The target is a bacterial DUF47 domain-containing protein.

Target sequence: MVQFRSFSRSKKFFEMFSEAARNVHQGAKALDQMLHDFRGSADQWRAVEEYEHEGDKITHRIIQTLHQSSMTPGDREDIHKLAATLDDVLDLIEGAAFRMAMYKVAQPTPDAIRLAAVIVRCTEQIVLGVSALPDVDRIQPHCIEINRLENEADEISRAAIAALFTREAAPLDVIKWKEIYETMETATDRGEDVANLLEEIVLKRS

Starting minibinder sequence: SLEDLAGGPDEEFRRRSKVEMAAIRERQRAETAHWRALFKANARAWYALSLEQRRAIFQGFQERPELYAGMTPDEVLALLAQ

The two are predicted to dock like this:
Amino acid sequence: MVQFRSFSRSKKFFEMFSEAARNVHQGAKALDQMLHDFRGSADQWRAVEEYEHEGDKITHRIIQTLHQSSMTPGDREDIHKLAATLDDVLDLIEGAAFRMAMYKVAQPTPDAIRLAAVIVRCTEQIVLGVSALPDVDRIQPHCIEINRLENEADEISRAAIAALFTREAAPLDVIKWKEIYETMETATDRGEDVANLLEEIVLKRS
Amino acid sequence: SLEDLAGGPDEEFRRRSKVEMAAIRERQRAETAHWRALFKANARAWYALSLEQRRAIFQGFQERPELYAGMTPDEVLALLAQ
Repeated sequence: MVQFRSFSRSKKFFEMFSEAARNVHQGAKALDQMLHDFRGSADQWRAVEEYEHEGDKITHRIIQTLHQSSMTPGDREDIHKLAATLDDVLDLIEGAAFRMAMYKVAQPTPDAIRLAAVIVRCTEQIVLGVSALPDVDRIQPHCIEINRLENEADEISRAAIAALFTREAAPLDVIKWKEIYETMETATDRGEDVANLLEEIVLKRS
Repeated sequence: SLEDLAGGPDEEFRRRSKVEMAAIRERQRAETAHWRALFKANARAWYALSLEQRRAIFQGFQERPELYAGMTPDEVLALLAQ
């Protein structure tokens, strides 16, 4: 059997993916901080946006390095997929922060605070899972926890949206908060895509 | 600052990378549809399978997806837990 060990051969890619994952986690923590000291201002959103911009630069470096490398088509695809999926998680985190600032919400709901905390934990597990590549046994507990956290976010968001309708919130508040909750839950759903991809990567190489 | 990369060739490269990344995201979603359904059903049950079993399912999805067509994630897991 031909062994494809591109990640084990290239300390540089492991370091760049770890940097990308840590940056996603920092973006999640910035969103969480925004909610705990909420002013609804553009500068709080911009703090999260700065991590999104940094993520773009890391992704650019990964793709540029890949262009200069001799990689198998399978390894090239895996690197693209992982970079794209990490970028998507951070884009959604920034999207949630953007909506809270631009929709002029008065303050975060308890459910939004809970969802932000789940996102922080999810992205922490992503850092640990990426750092464990390519070891099949080391990624497993992190993938299990990411799945559990996504299920938790799904339950929180569904209940929060249902509560908007049960208490007959003003129609504009329903629109704002439904969209914010869905964006936050989607961030954890994309985090679960990272877990799926990590499993795929290790299965192909074990 | 890192924003001074926004001009000239680096900005154009970054913009094209965004387009490529969007295309990769779309392919990723299509390719992972079955994996996402299976993991969402029960990741703990998935990892209760042996490495050999997980490898066989993964290979089956890639080479012979028709073998799992129409099966729910629970049906796949139950079949392979035997």

Every structure and every effect on binding described here is computed, and none is measured.

Trial 1 is F39R. Under this variant, interaction with the target is predicted to be disfavoured. Phe39, in the binder's second helix, rests against target Asn196 and makes a backbone hydrogen bond to Asn147. Arg39 adds a hydrogen bond to Asn196 and a salt bridge to target Glu199, but both it and binder Ala43 lose contact with Asn147. The new polar bonds apparently do not make up for the ring and the fit around it. The starting design remains the running best.

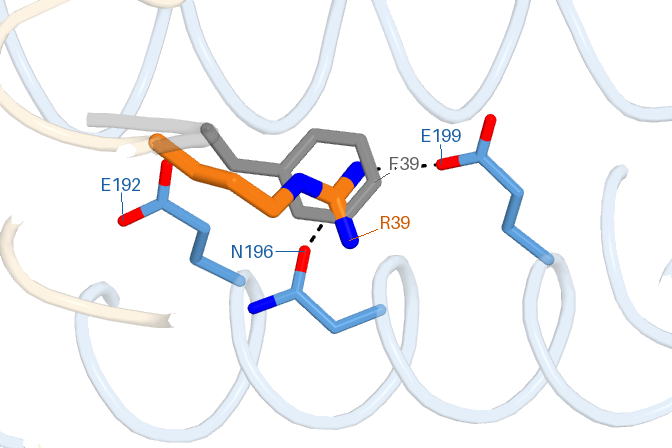
F39R, with the old side chain in gray, the new one in orange, and target Glu192, Asn196 and Glu199 in blue. In every panel, a dashed line is a polar contact in that particular model; the description keeps to bonds found in a majority of the models.

Trial 2 is R55L. Against the running best, it is predicted to leave a far poorer binder. Arg55, in the binder's third helix, lies against the target's terminal Ser206 and hydrogen-bonds to it, backbone included. Leucine's side chain cannot form such bonds, which may contribute, but the variant cannot be placed reliably on the target, so its contacts are unknown.

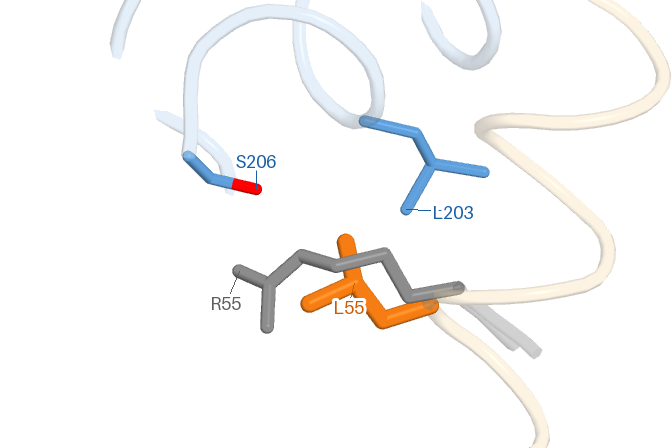
R55L laid onto the earlier design's pose, with target Leu203 and Ser206.

Trial 3 is R36N. The binder bearing it performs about like the running best in prediction. Arg36, in the second helix, forms a salt bridge with target Asp193 but sits close to the like charge of target Arg190. Asn36 gives up both and hydrogen-bonds to target Asn196. Losing an attraction and a repulsion together may roughly cancel. The change is not kept.

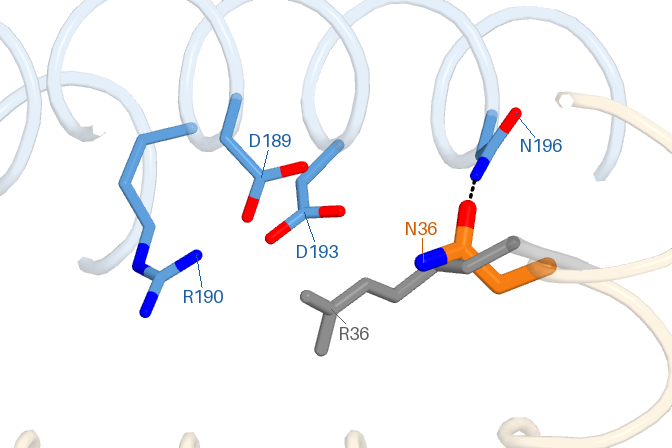
R36N, with target Asp189, Arg190, Asp193 and Asn196.

Trial 4 is M21L. Under this variant, the modelled interaction is essentially unaffected. Met21, in the second helix, sits against target Thr59, Ala83 and Ala84, while Leu21 touches Ile63 and Ala84. Either hydrophobic side chain seems able to cover this largely nonpolar patch. Met21 stays.

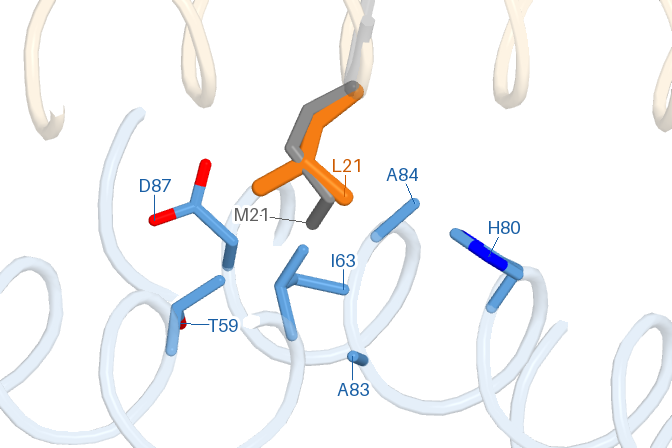
M21L, with target Thr59, Ile63, Ala83 and Ala84 among the residues drawn.

Trial 5 is R55N. Against the running best, it is expected to give a poorer binder. No dependable placement emerges to show what replaces the bonds from Arg55 to target Ser206. Asparagine can donate hydrogen bonds but is short and neutral, suggesting that polarity alone cannot stand in for arginine's reach or charge.

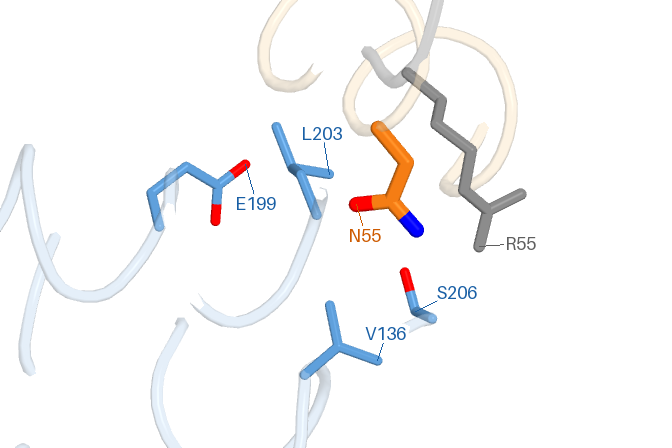
R55N laid onto the earlier design's pose, with target Val136, Glu199, Leu203 and Ser206.

Trial 6 is L51E. The binder bearing it is computed to underperform the running best by a wide margin. Leu51, in the third helix, only grazes target Val136, Leu203 and Ser206, and the variant's position on the target is uncertain. Such light contacts do not explain the loss. A charge may be costly beside these nonpolar residues, or may unsettle the binder's own fold.

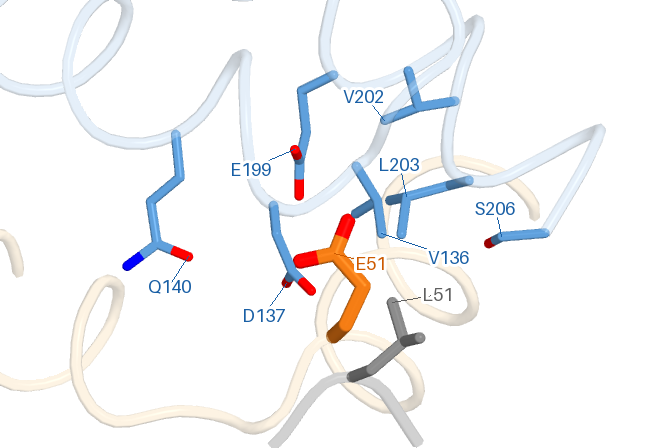
L51E laid onto the earlier design's pose, with target residues including Val136, Asp137, Leu203 and Ser206.

Trial 7 is F39Y. Under this variant, interaction with the target is predicted to be about the same. Tyr39 still rests on target Asn196, though the backbone hydrogen bond to Asn147 is gone. Arginine also loses that bond and fares worse, so the aromatic ring may matter more than the bond. Phe39 stays.

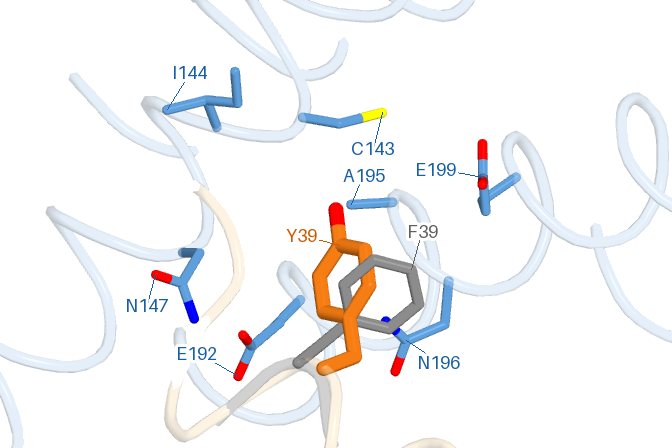
F39Y, with target residues including Asn147, Asn196 and Glu199.

Trial 8 is R55M. Against the running best, it is predicted to leave a much weaker binder. Methionine has much of arginine's length but lacks the charged group that can hydrogen-bond to target Ser206. The modelled complex is too uncertain to read new contacts from. With leucine and asparagine also losing ground, the position appears to need reach and a charged, hydrogen-bonding tip together.

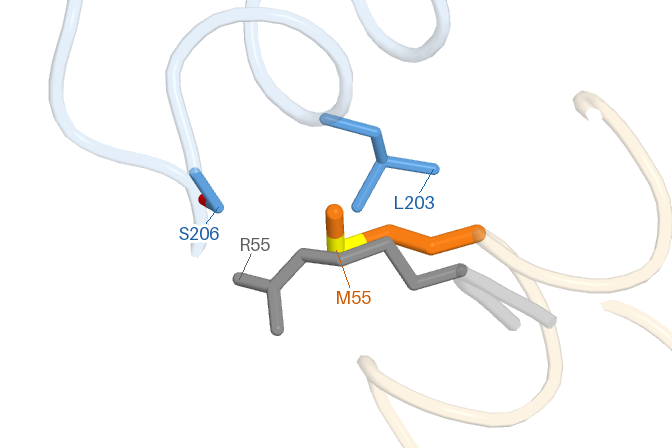
R55M, with target Leu203 and Ser206.

Trial 9 is I24M. The binder bearing it is expected to perform much like the running best. Ile24, in the second helix, contacts target His80 and Ala84, whereas Met24 keeps only His80. The contact with Ala84 seems dispensable, perhaps because binder Met21 and Arg25 also cover that residue. Ile24 stays.

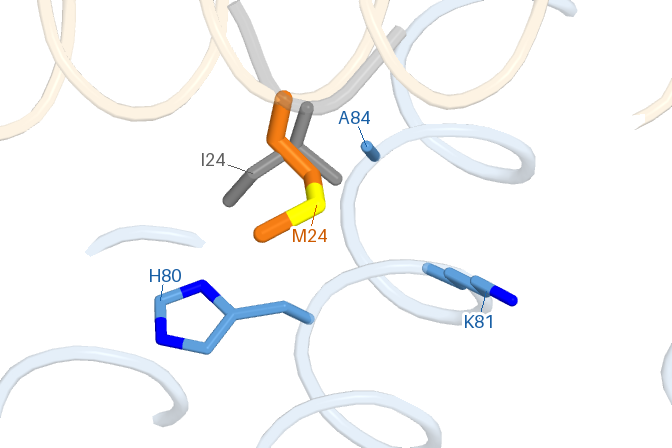
I24M, with target His80, Lys81 and Ala84.

Trial 10 is W46H. Under this variant, the computed interaction is disfavoured. Trp46, late in the second helix, hydrogen-bonds to target Glu199, and His46 does too. Binder Trp35 and Arg54 gain packing against target Leu203, while binder Arg55 loses a hydrogen bond to Ser206. That bond also disappears with F39Y at no evident cost, so the contacts offer no clear explanation. The starting design is still the running best.

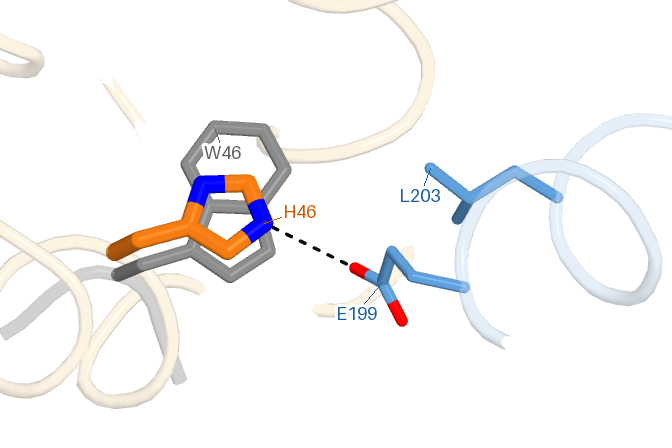
W46H, with target Glu199 and Leu203.

Trial 11 is G8L. Against the running best, it is predicted to make a far better binder. Gly8, in the loop between the first two helices, has no lasting contact with the target. Leu8 makes a backbone hydrogen bond to target His60, and the first helix now engages: binder Leu2 meets target Ile63, and binder Glu3 lies against target Leu66 and hydrogen-bonds to His67. Binder Met21 loses target Thr59, and Arg55 loses a bond to Ser206.

Since the new bond at position 8 comes through the backbone, leucine may act by restricting a flexible loop and so positioning the first helix. G8L is carried forward in the running best.

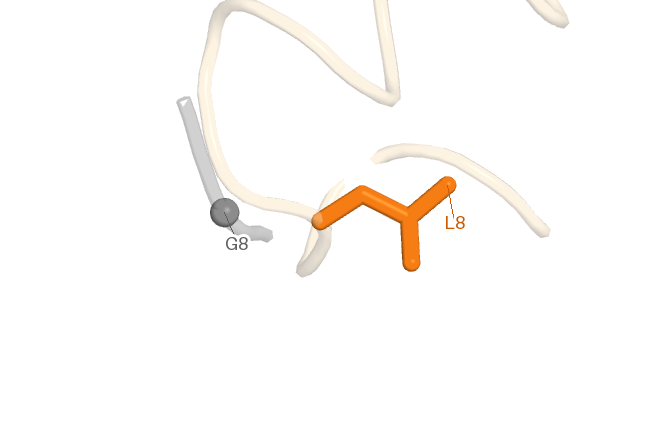
G8L, with the old binder laid onto the new pose and no target residue near enough to be drawn.

Trial 12 is E3Q. The binder bearing it performs about like the running best in the model. Glu3 hydrogen-bonds to target His67 and His80 and forms a salt bridge with Arg76. Gln3 loses the bridge and the bond to His67, but keeps the bond to His80 and gains one to the backbone of target Ile63. The negative charge appears optional when other polar contacts are available. Glu3 stays.

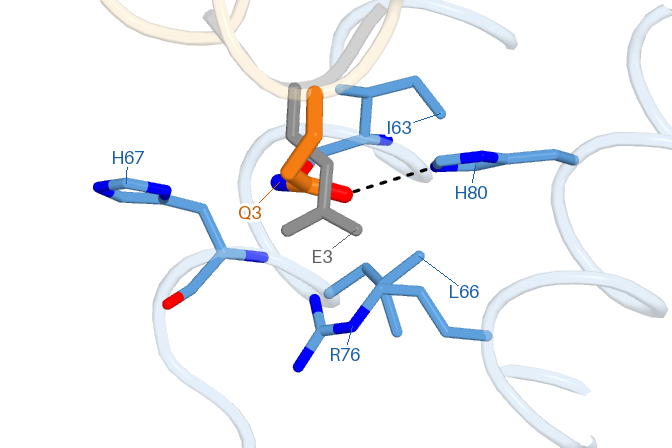
E3Q, with target Ile63, Leu66, His67, Arg76 and His80.

Trial 13 is Q28W. Under this variant, interaction with the target is predicted to be favoured. Gln28, midway along the second helix, hydrogen-bonds to target Lys81 and Glu200. Trp28 keeps the bond to Glu200, still leans on Lys81 without bonding to it, and spreads across target Asp193, Asn196 and Leu197. The indole probably suits this site because it covers more surface while retaining a hydrogen-bond donor. Q28W joins G8L in the running best.

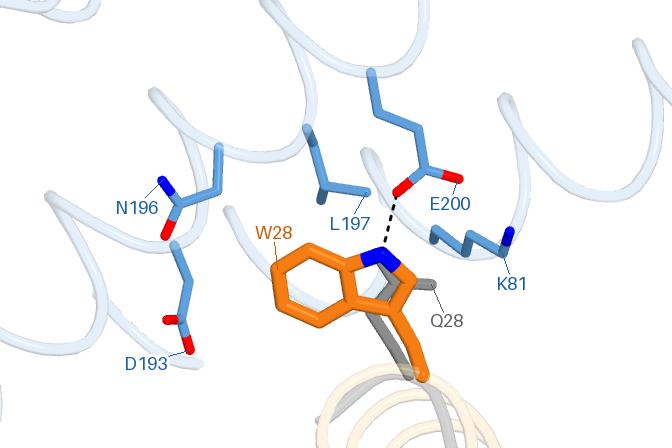
Q28W, with target Lys81, Asp193, Asn196, Leu197 and Glu200.

Trial 14 is W46H, now alongside G8L and Q28W. Against the running best, it is predicted to give a better binder. As in trial 10, His46 preserves the bond to target Glu199 and binder Arg54 gains contact with target Leu203. This time binder Lys40 also gains a salt bridge to target Glu150, and binder Phe39 takes over from it a backbone bond to target Asn147, while losing contact with Cys143 and Glu192. The opposite outcomes suggest that the smaller ring's value depends on how the rest of the helix is seated, though the contacts do not establish why. W46H is carried forward.

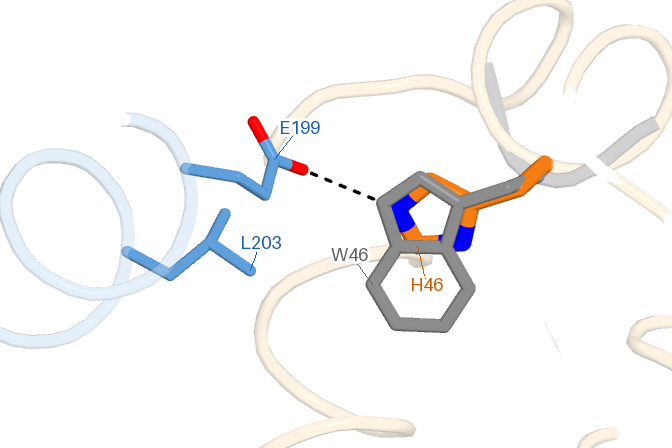
W46H in the design carrying G8L and Q28W, with target Glu199 and Leu203.

Trial 15 is M21L, on the updated design. The binder bearing it is computed to perform about like the running best. Met21 and Leu21 both lie against target Thr59, Ala84 and Asp87, again suggesting that either hydrophobic shape will serve. The change is not kept.

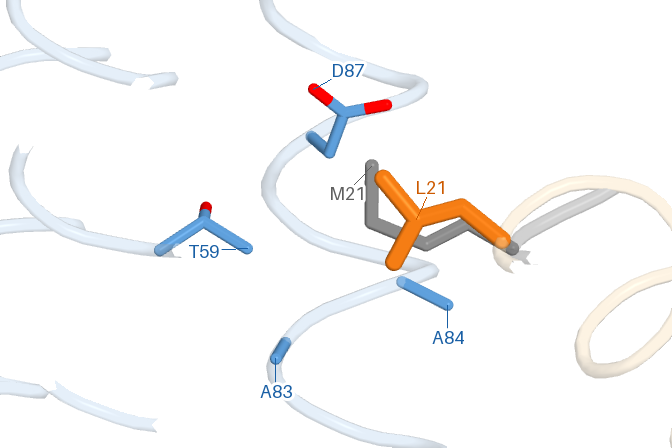
M21L, with target Thr59, Ala83, Ala84 and Asp87.

The best design overall carries G8L, Q28W and W46H. It is predicted to bind far better than the start, and its interface is modelled with confidence.

Final sequence: SLEDLAGLPDEEFRRRSKVEMAAIRERWRAETAHWRALFKANARAHYALSLEQRRAIFQGFQERPELYAGMTPDEVLALLAQ

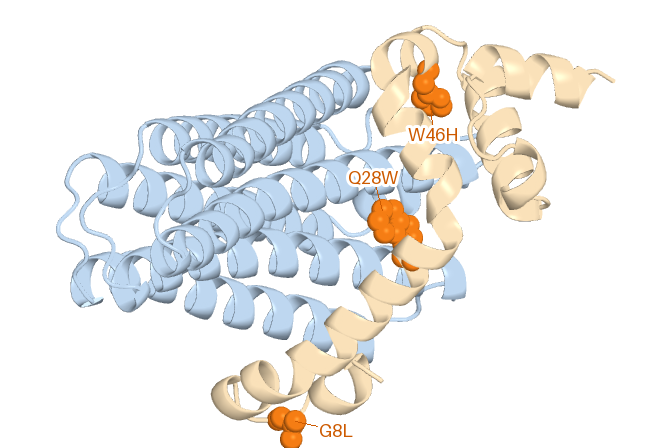
The whole final complex, with the target in pale blue, the binder in pale orange, and the side chains changed by G8L, Q28W and W46H as orange spheres.

For this target, the predictions favour a binder that engages with all three helices. Leucine is preferred to glycine at binder position 8, probably helping the first helix settle against target Ile63, Leu66 and His67. Position 28 favours a broad aromatic side chain that can hydrogen-bond to target Glu200, and position 39 does better with phenylalanine or tyrosine than with arginine. Both rings tried at position 46 bond to target Glu199, with histidine preferred only in the design carrying Leu8 and Trp28. Binder Lys18, Arg25, Arg29, Lys40 and Arg54 pair with acidic target residues, although no trial tests them directly.

The predictions tolerate the hydrophobic swaps tried at binder positions 21 and 24, and neutral amides at 3 and 36. They argue against a negative charge in place of Leu51, and against replacing Arg55 beside the target's terminal serine, above all with a nonpolar side chain.